Mutating an antibody Fv against an AlpA family regulator

The target is an AlpA family transcriptional regulator from Acinetobacter: MQPLRITYNQACELLSVTRDTLRSLPKKDPTFPKAYKFGTTRQSPVYFDYADLLAWHNAQKEKVNGVEVQA

The starting Fv is: VH: QVQLVQSGAEVKKPGSSVKVSCKASGGSLDDSYVSWVRQAPGQGLEYLGEVIMIIDEINYNKKFKGRVTITADKSTSTAYMELSSLRSEDTAVYYCARDLIGDDDEPVAGEYWGQGTMVTVSS VL: DVVMTQSPLSLPVTLGQPASISCRSSQSYVNSNGITYLNWFQQRPGQSPRRLIYKVSNRDSGVPDRFSGSGSGTDFTLKISRVEAEDVGVYYCMQDDGTTLTFGQGTKLEIK

A model of the two together, with the target as the first chain:
């Protein structure tokens, strides 16, 4: 079962990117999902929503596939 | 390693404000927790508050709430701390400290420190 | 409000001898993961603080193994097994209670 809340390091694994790359994505692409915290403590993890990450990923695939795809 | 570079020393009059900046040398603060801590001459360390850069969340020490304003500018990857209504008791070295989200998905406070900014409040 | 109390506040030590610094928290804090966020810092004269120990007993990278931390609940200890000249400075404990960071008053270590 796929978790709904994706930690910062789990997002790196899912997207196959380094922490440096993940850090830069929101600046390079304003549509990249926003992170959030559920807990109120300093130590609570930062999360992304899995569905948001998947939707963003699929939109990136569609941009690549949509560019002059003619047989 | 990450180095934190803070703005230069300031001399201020009572009742005025001071704004101190903190920037990562050769890197970015965008995935950091940035805390502000001060030290009056001959005294210990005192926490002022923090900004969680990833989510733009700011937490203040209740003692300083209302006089401290912590902000960040992601376009320049710079954190700021502004202290208003300055008094002679606010004379101190002001430090920023940063923690990265590491392998455990948690920051542990006080990992990296800036060089400090001396703020002197005098007539 | 949490108060962190260090003892002693002044610690003159003969070079090569052990040193021990006590830190007591007015309130025990353990987060939901069972972790106590109690850290130790060293501030050498004229320098910024440097973290030595995090989460009670973990040494930071580059910290000599003569430094060790221990404790639980409200009572914590930093030990230096053999004091060297470079250890002169002020030592602070700090508790992260999830909402704020609270430092002890500091312990000044001097070579006598």
């Amino acid at each position: 079962m796929q978790p709904l809340r994706i930690t910062y390091n789990q997002a790196c694994e899912l997207l196959s990117v380094t922490r440096d790359t993940l850090r830069s994505l929101p600046k390079k692409d304003p549509t990249f999902p926003k992170a959030y915290k559920f807990g109120t403590t300093r130590q609570s993890p930062v999360y992304f929503d899995y569905a948001d990450l998947l939707a963003w990923h699929n939109a990136q695939k569609e941009k690549v596939n949509g560019v002059e795809v003619q047989a | 390693q990450v180095q934190l570079v803070q703005s230069g020393a300031e001399v201020k009059k009572p009742g005025s404000s001071v704004k101190v900046s903190c920037k990562a040398s050769g890197g970015s603060l965008d995935d950091s927790y940035v805390s502000w801590v001060r030290q009056a001459p001959g005294q210990g360390l005192e926490y002022l508050g923090e900004v969680i850069m990833i989510i733009d969340e700011i937490n203040y020490n209740k003692k300083f709430k209302g006089r401290v304003t912590i902000t960040a500018d992601k376009s320049t990857s710079t954190a700021y701390m502004e202290l208003s209504s300055l008094r002679s008791e606010d004379t101190a070295v002001y430090y920023c400290a940063r923690d990265l989200i590491g392998d455990d998905d948690e920051p542990v406070a006080g990992e990296y420190w800036g060089q400090g900014t001396m703020v002197t409040v005098s007539s | 409000d949490v108060v962190m109390t260090q003892s002693p506040l002044s610690l003159p030590v003969t070079l090569g001898q052990p040193a021990s610094i006590s830190c007591r928290s007015s309130q025990s804090y353990v987060n939901s993961n069972g972790i106590t966020y109690l850290n130790w810092f060293q501030q050498r004269p004229g320098q910024s603080p440097r973290r030595l120990i995090y989460k009670v007993s973990n040494r930071d990278s580059g910290v000599p193994d003569r430094f060790s931390g221990s404790g639980s609940g409200t009572d914590f200890t930093l030990k230096i097994s053999r004091v060297e000249a470079e250890d002169v400075g002020v030592y602070y404990c700090m508790q992260d209670d999830g909402t704020t960071l609270t430092f002890g008053q500091g312990t000044k270590l001097e070579i006598k």

The site spans target helices, including Y8, N9, R19 and R23, and loops, including K37, R42, Q43 and V46. The starting Fv meets the arginines with acidic side chains, and Y8 and V46 with isoleucines. Binder residues are marked HC (heavy chain) or LC (light chain) and numbered sequentially along each chain; unmarked residues are the target's. Every structure and outcome here is computed, not measured at the bench. The baseline is the best design so far.

1. What affinity change is expected from HC Y33→K, HC D103→N and HC D104→E? An increase. HC 33 trades packing on R42 for a hydrogen bond to its backbone, despite their like charges. HC 103 swaps an R19 salt bridge for a hydrogen bond to T7, and HC 104 stays peripheral. None can be credited alone, and all three enter the baseline.

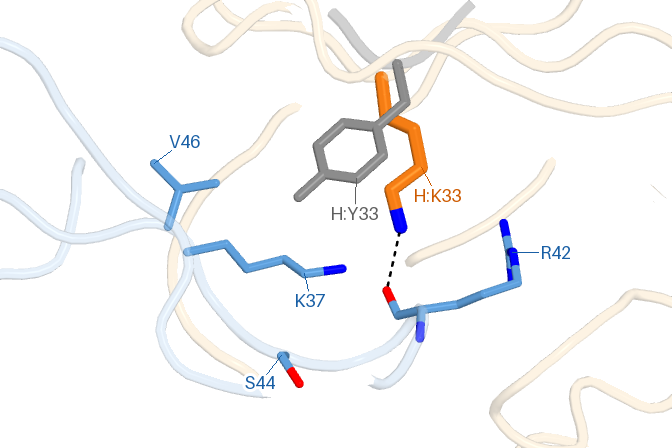
HC Y33→K near K37, R42 and V46, with the old side chain gray, the new orange and target residues blue. The close-ups each come from a single predicted structure, whose polar contacts are dashed; only those that persist from model to model count as bonds in the text.

2. Say we engineer in HC D31→E and LC T100→Y: gain, loss or no real change in predicted binding? A large loss. HC D31 packs against Y8, R19 and R23 and forms salt bridges with both arginines. Glutamate keeps only the Y8 packing and R23 bridge, suggesting that length matters alongside charge. LC 100 only grazes R42 either way.

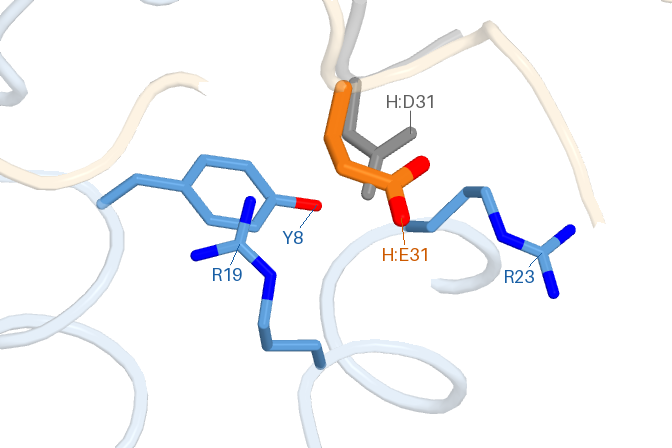
HC D31→E beside Y8, R19 and R23.

3. If we order HC D31→N with LC L101→A, should we expect better or worse binding than the baseline? Far worse. No reliable pose emerges, so the new contacts are unknown. Plausibly, neutral asparagine forfeits the R19 and R23 salt bridges, while alanine cannot replace leucine against R42.

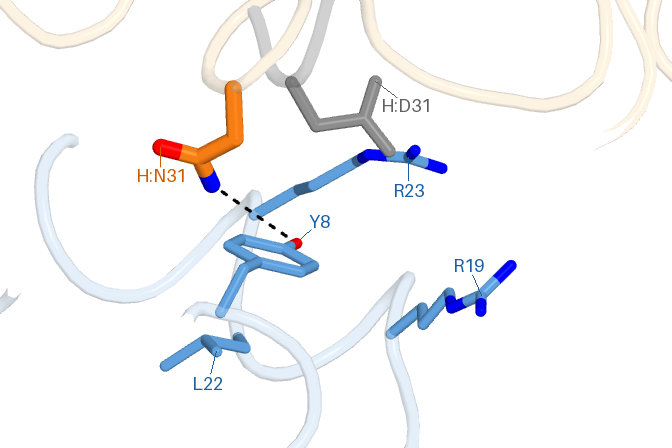
HC D31→N among Y8, R19, L22 and R23.

4. Is the mutant with HC L100→W, HC N103→H and LC Y37→S predicted to bind more strongly or more weakly? Much more weakly. Tryptophan keeps leucine's R19 contact and reaches N9, but histidine loses the T7 hydrogen bond, and serine gives up tyrosine's packing against Q43. A new hydrogen bond from LC N31 to Q43 apparently cannot compensate.

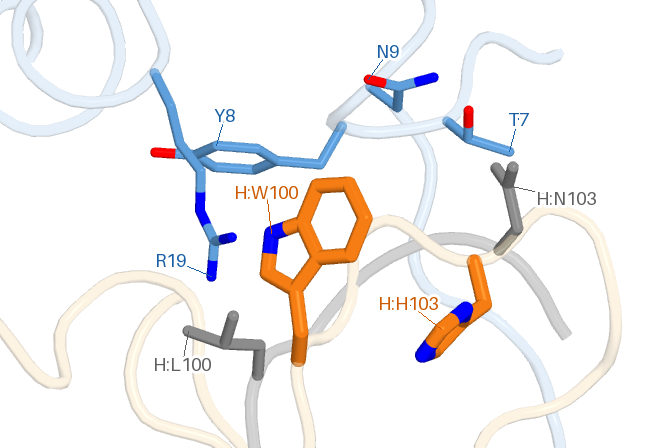
HC L100→W and HC N103→H near T7, N9 and R19.

5. How is affinity expected to move with HC L100→D, HC N103→D and HC E106→D? Down. HC 100 largely loses its packing on R19, HC 103 loses its T7 hydrogen bond, and HC 106 exchanges an N9 hydrogen bond for contact with Q43. Even on this basic surface, extra acids seem to need suitable placement.

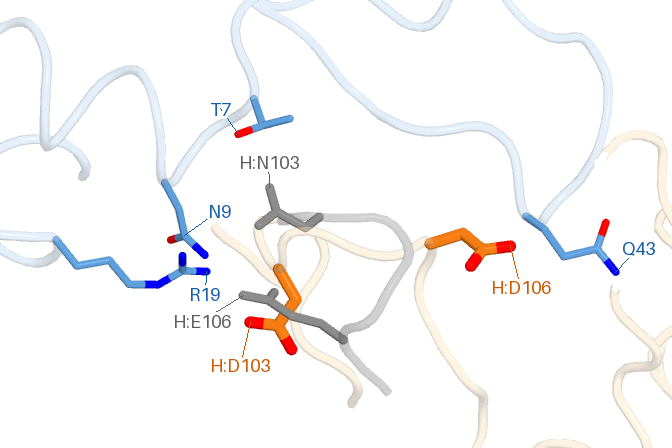
HC N103→D and HC E106→D near T7, N9, R19 and Q43.

6. Suppose we introduce HC S28→D and HC V108→G: does modelled binding gain, lose or hold? It gains. Aspartate keeps serine's packing on R23 and adds salt bridges to R23 and K27, the likeliest explanation. HC 108 has no lasting contact either way, though glycine may help the loop as HC G102 regains a backbone hydrogen bond to N9. Both mutations carry forward.

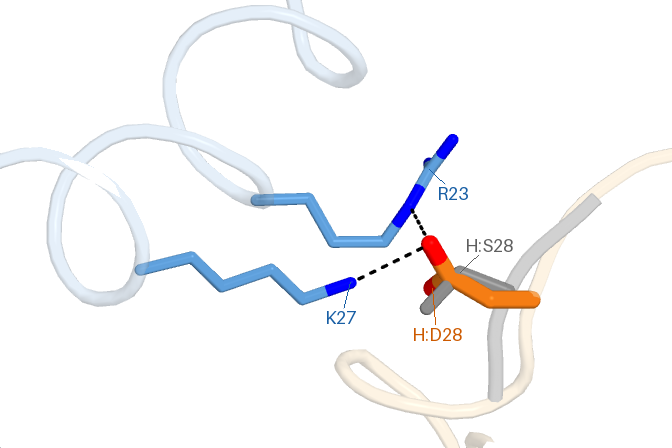
HC S28→D beside R23 and K27.

7. Before ordering HC D28→A with LC G98→R, would you predict better or worse binding? Worse. Alanine still touches R23 but cannot make the salt bridges. LC 98 keeps its backbone bond to R42 and now reaches T41. Despite other gains around R42 and Q43, HC K33 loses its R42 bond and HC I101 leaves Y8.

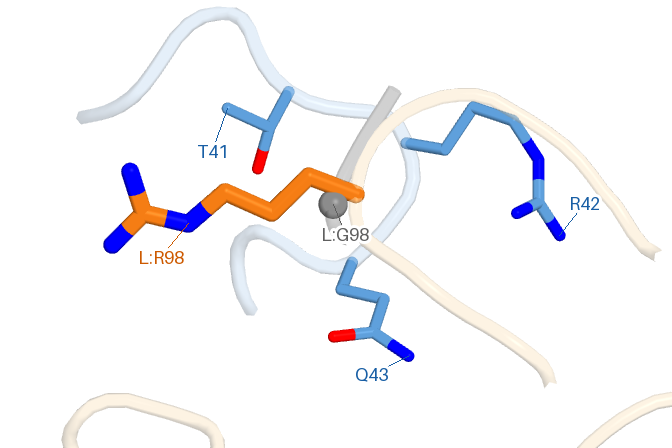
LC G98→R beside T41, R42 and Q43.

8. Do HC K33→E, HC L100→E and LC G98→Q make a stronger or weaker predicted binder? A far weaker one. In the baseline, HC K33 and LC G98 bond to the backbone of R42, and HC L100 rests against R19. The mutant cannot be placed with confidence, so contacts cannot tell us which change matters.

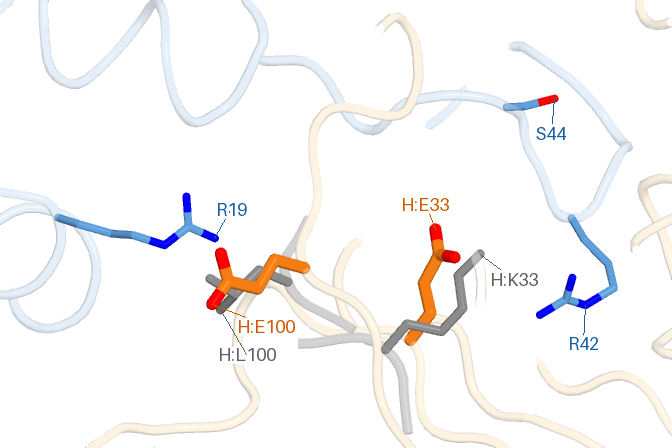
HC K33→E and HC L100→E, laid onto the baseline's pose near R19, R42 and S44.

9. What is the expected affinity change for HC I54→M with HC I55→L? A decrease. Methionine preserves packing on Y8 and A35. Leucine keeps A35 and K37 but lets go of Y36 and V46, and the HC G102 bond to N9 disappears. Shape, beyond hydrophobicity alone, probably counts on this patch.

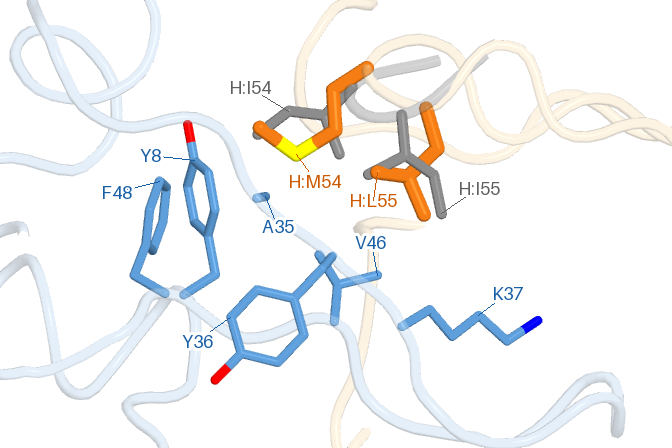
HC I54→M and HC I55→L near Y8, A35, Y36, K37 and V46.

10. Say we build in HC K33→R and HC I101→V: gain, loss or no real change in predicted binding? No real change. Arginine bonds to the R42 backbone as lysine does. Valine, beta-branched like isoleucine, retains the Y8 and V46 packing and the backbone bond to R19. Extra loop contacts with R42 and Q43 bring no evident benefit, and the baseline stays.

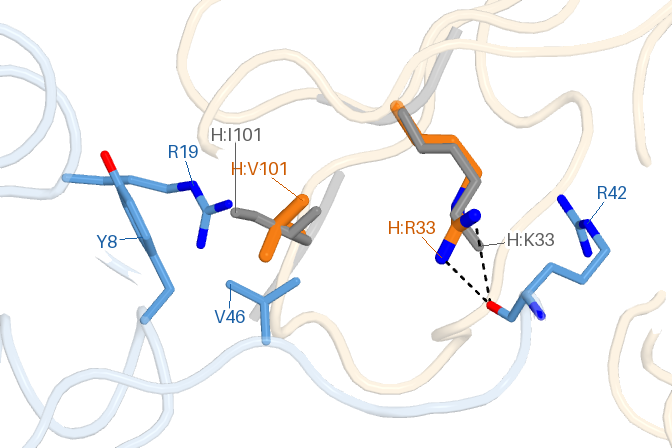
HC K33→R and HC I101→V near Y8, R19, R42 and V46.

11. If we order HC I101→F with HC E104→N, is binding expected to improve or drop? To drop sharply. There is no trustworthy pose to inspect. HC E104 only skims the target, whereas HC I101 sits against Y8 and V46, so an oversized ring is a reasonable but unproven suspect.

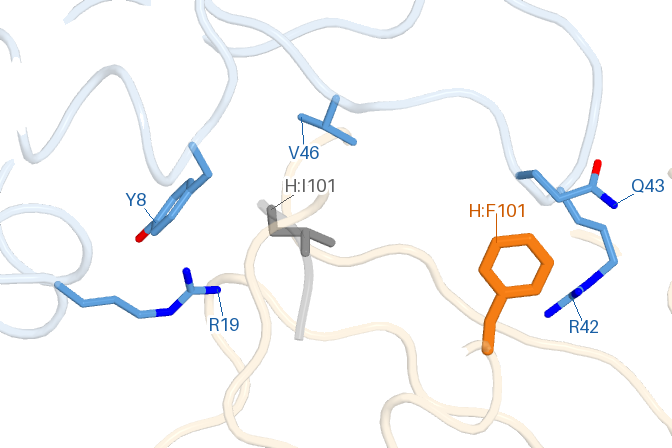
HC I101→F, laid onto the baseline's pose near Y8, R19 and V46.

12. Is a mutant with HC D30→S, HC G102→A and HC N103→G modelled as stronger or weaker than the baseline? Much weaker. Serine loses the K27 salt bridge and most contact with R23. HC 102 loses its backbone bonds to T7 and N9, and HC 103 its bond, here to N9. Separate patches suffer together, so the cause cannot be isolated.

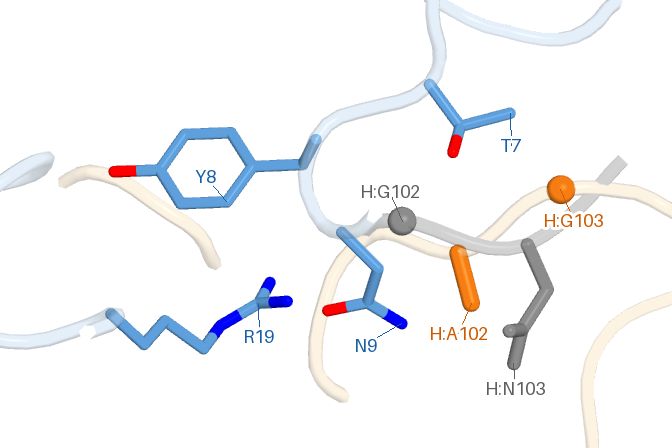
HC G102→A and HC N103→G near T7, Y8, N9 and R19.

13. What should we expect of affinity with HC I101→L and LC L101→Y? A large decrease. Leucine at HC 101 keeps the backbone bond to R19 but loses Y8 and V46, which valine retains, suggesting a preference for beta-branching. Tyrosine keeps the R42 packing and adds a hydrogen bond, while HC K33 loses its own bond to R42.

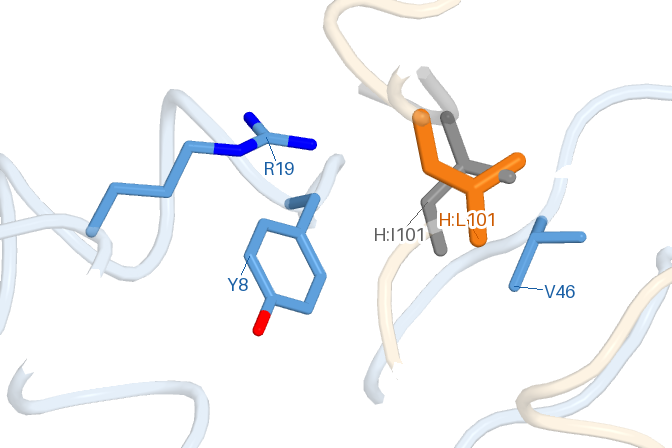
HC I101→L beside Y8, R19 and V46.

14. Suppose we make HC E106→D and HC G110→L: does computed binding gain, lose or hold? It gains. Neither position holds a steady target contact before or after, so direct contacts do not explain this. Nearby HC P107 now rests against Q43, perhaps reflecting an altered loop shape. Both mutations join the baseline.

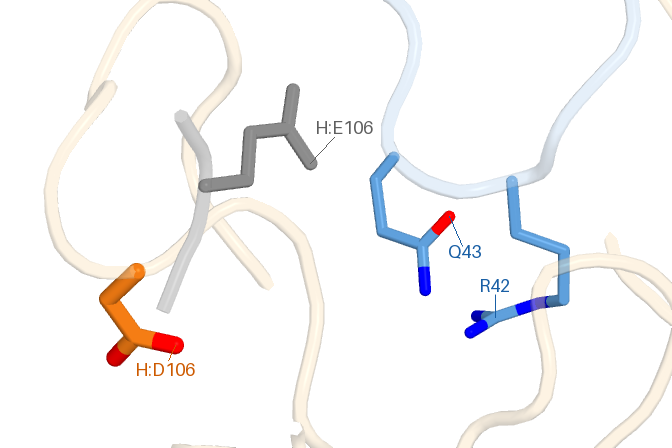
HC E106→D with R42 and Q43.

15. Would ordering HC D28→T with HC P107→E get us a better or worse predicted binder? A worse one. Threonine, like alanine earlier, touches R23 without the salt bridges to R23 and K27. Glutamate gives up proline's Q43 contact, although LC Y29 gains a hydrogen bond there.

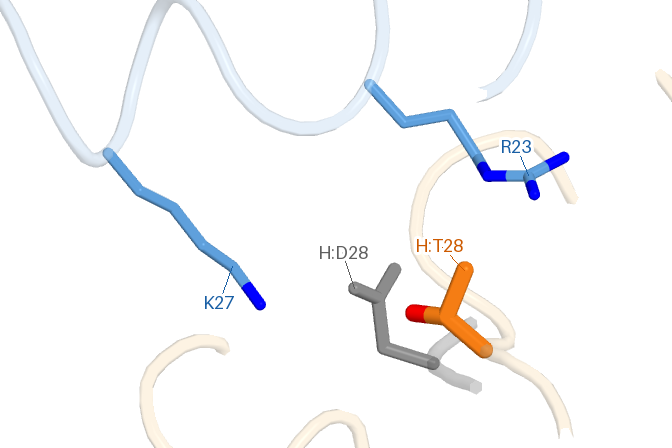
HC D28→T beside R23 and K27.

16. Is binding expected to be stronger or weaker with HC P107→Y and LC L101→Y? Weaker. The tyrosines preserve packing on Q43 and R42, respectively, and LC Y101 adds an R42 hydrogen bond. But HC I101 leaves V46 and HC K33 again loses its R42 bond, hinting that the LC tyrosine rearranges this region.

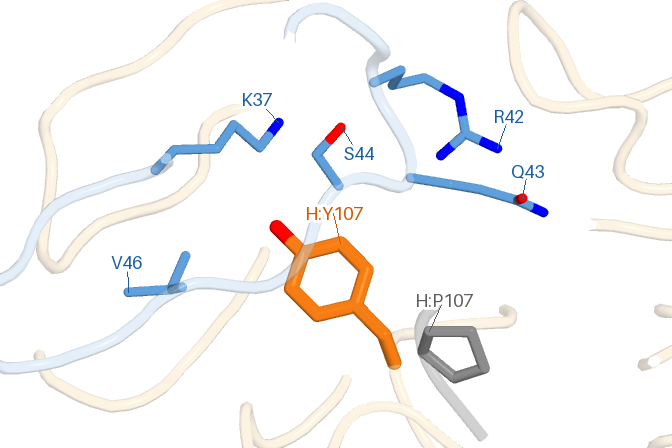
HC P107→Y near K37, R42, Q43 and V46.

17. What affinity change is predicted for HC G102→M, HC N103→T and LC Y37→H? A large decrease. Methionine spreads across T7, Y8, A35, V46, Y47 and F48, and its backbone bonds to Y8 instead of N9. It may displace its neighbours, since HC I101 leaves Y8 and HC D30 loses its K27 bridge. Histidine scarcely reaches Q43, where tyrosine packs, and HC 103 remains marginal.

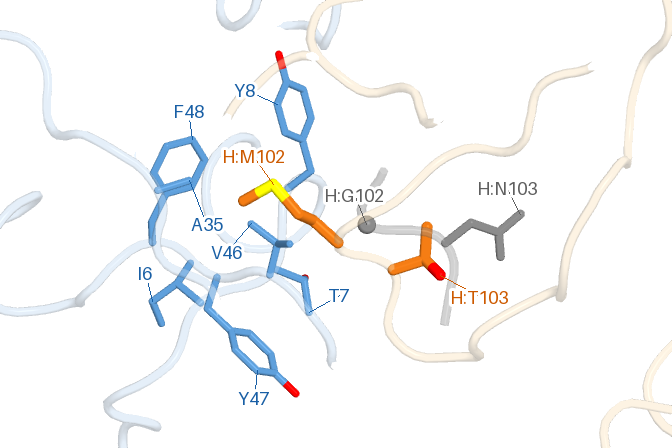
HC G102→M and HC N103→T near T7, Y8, A35, V46 and F48.

The best design is mutant 14, predicted to bind far better than the start. It carries HC S28→D, Y33→K, D103→N, D104→E, E106→D, V108→G and G110→L, with LC unchanged, and its interface is modelled with confidence.

Its sequence is: VH: QVQLVQSGAEVKKPGSSVKVSCKASGGDLDDSKVSWVRQAPGQGLEYLGEVIMIIDEINYNKKFKGRVTITADKSTSTAYMELSSLRSEDTAVYYCARDLIGNEDDPGALEYWGQGTMVTVSS VL: DVVMTQSPLSLPVTLGQPASISCRSSQSYVNSNGITYLNWFQQRPGQSPRRLIYKVSNRDSGVPDRFSGSGSGTDFTLKISRVEAEDVGVYYCMQDDGTTLTFGQGTKLEIK

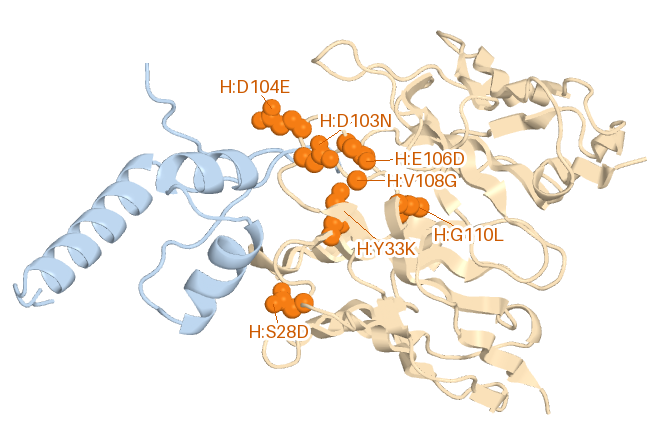
The final complex, with the target pale blue, the binder pale orange and side chains that differ from the start as orange spheres.

What, then, does this target want? Because every mutant combines mutations, each preference is an inference. The predictions favor aspartates at HC 28, 30 and 31 facing the basic R19, R23 and K27. Around Y8, A35 and V46 they favor isoleucines at HC 54 and 55, and isoleucine or valine at HC 101, flanked by HC L100 against R19 and a small HC G102 bonding to N9.

At R42, they favor lysine or arginine at HC 33 reaching the backbone, along with LC G98 and LC L101, while LC Y37 and HC P107 pack against Q43. HC E50 and LC D96 form salt bridges with R42, and HC E57 with K37, though none of these is varied.

The predictions argue against neutralizing the aspartate cluster, lengthening HC 31, placing acids at HC 100, enlarging HC 100 to 102, or putting tyrosine at LC 101.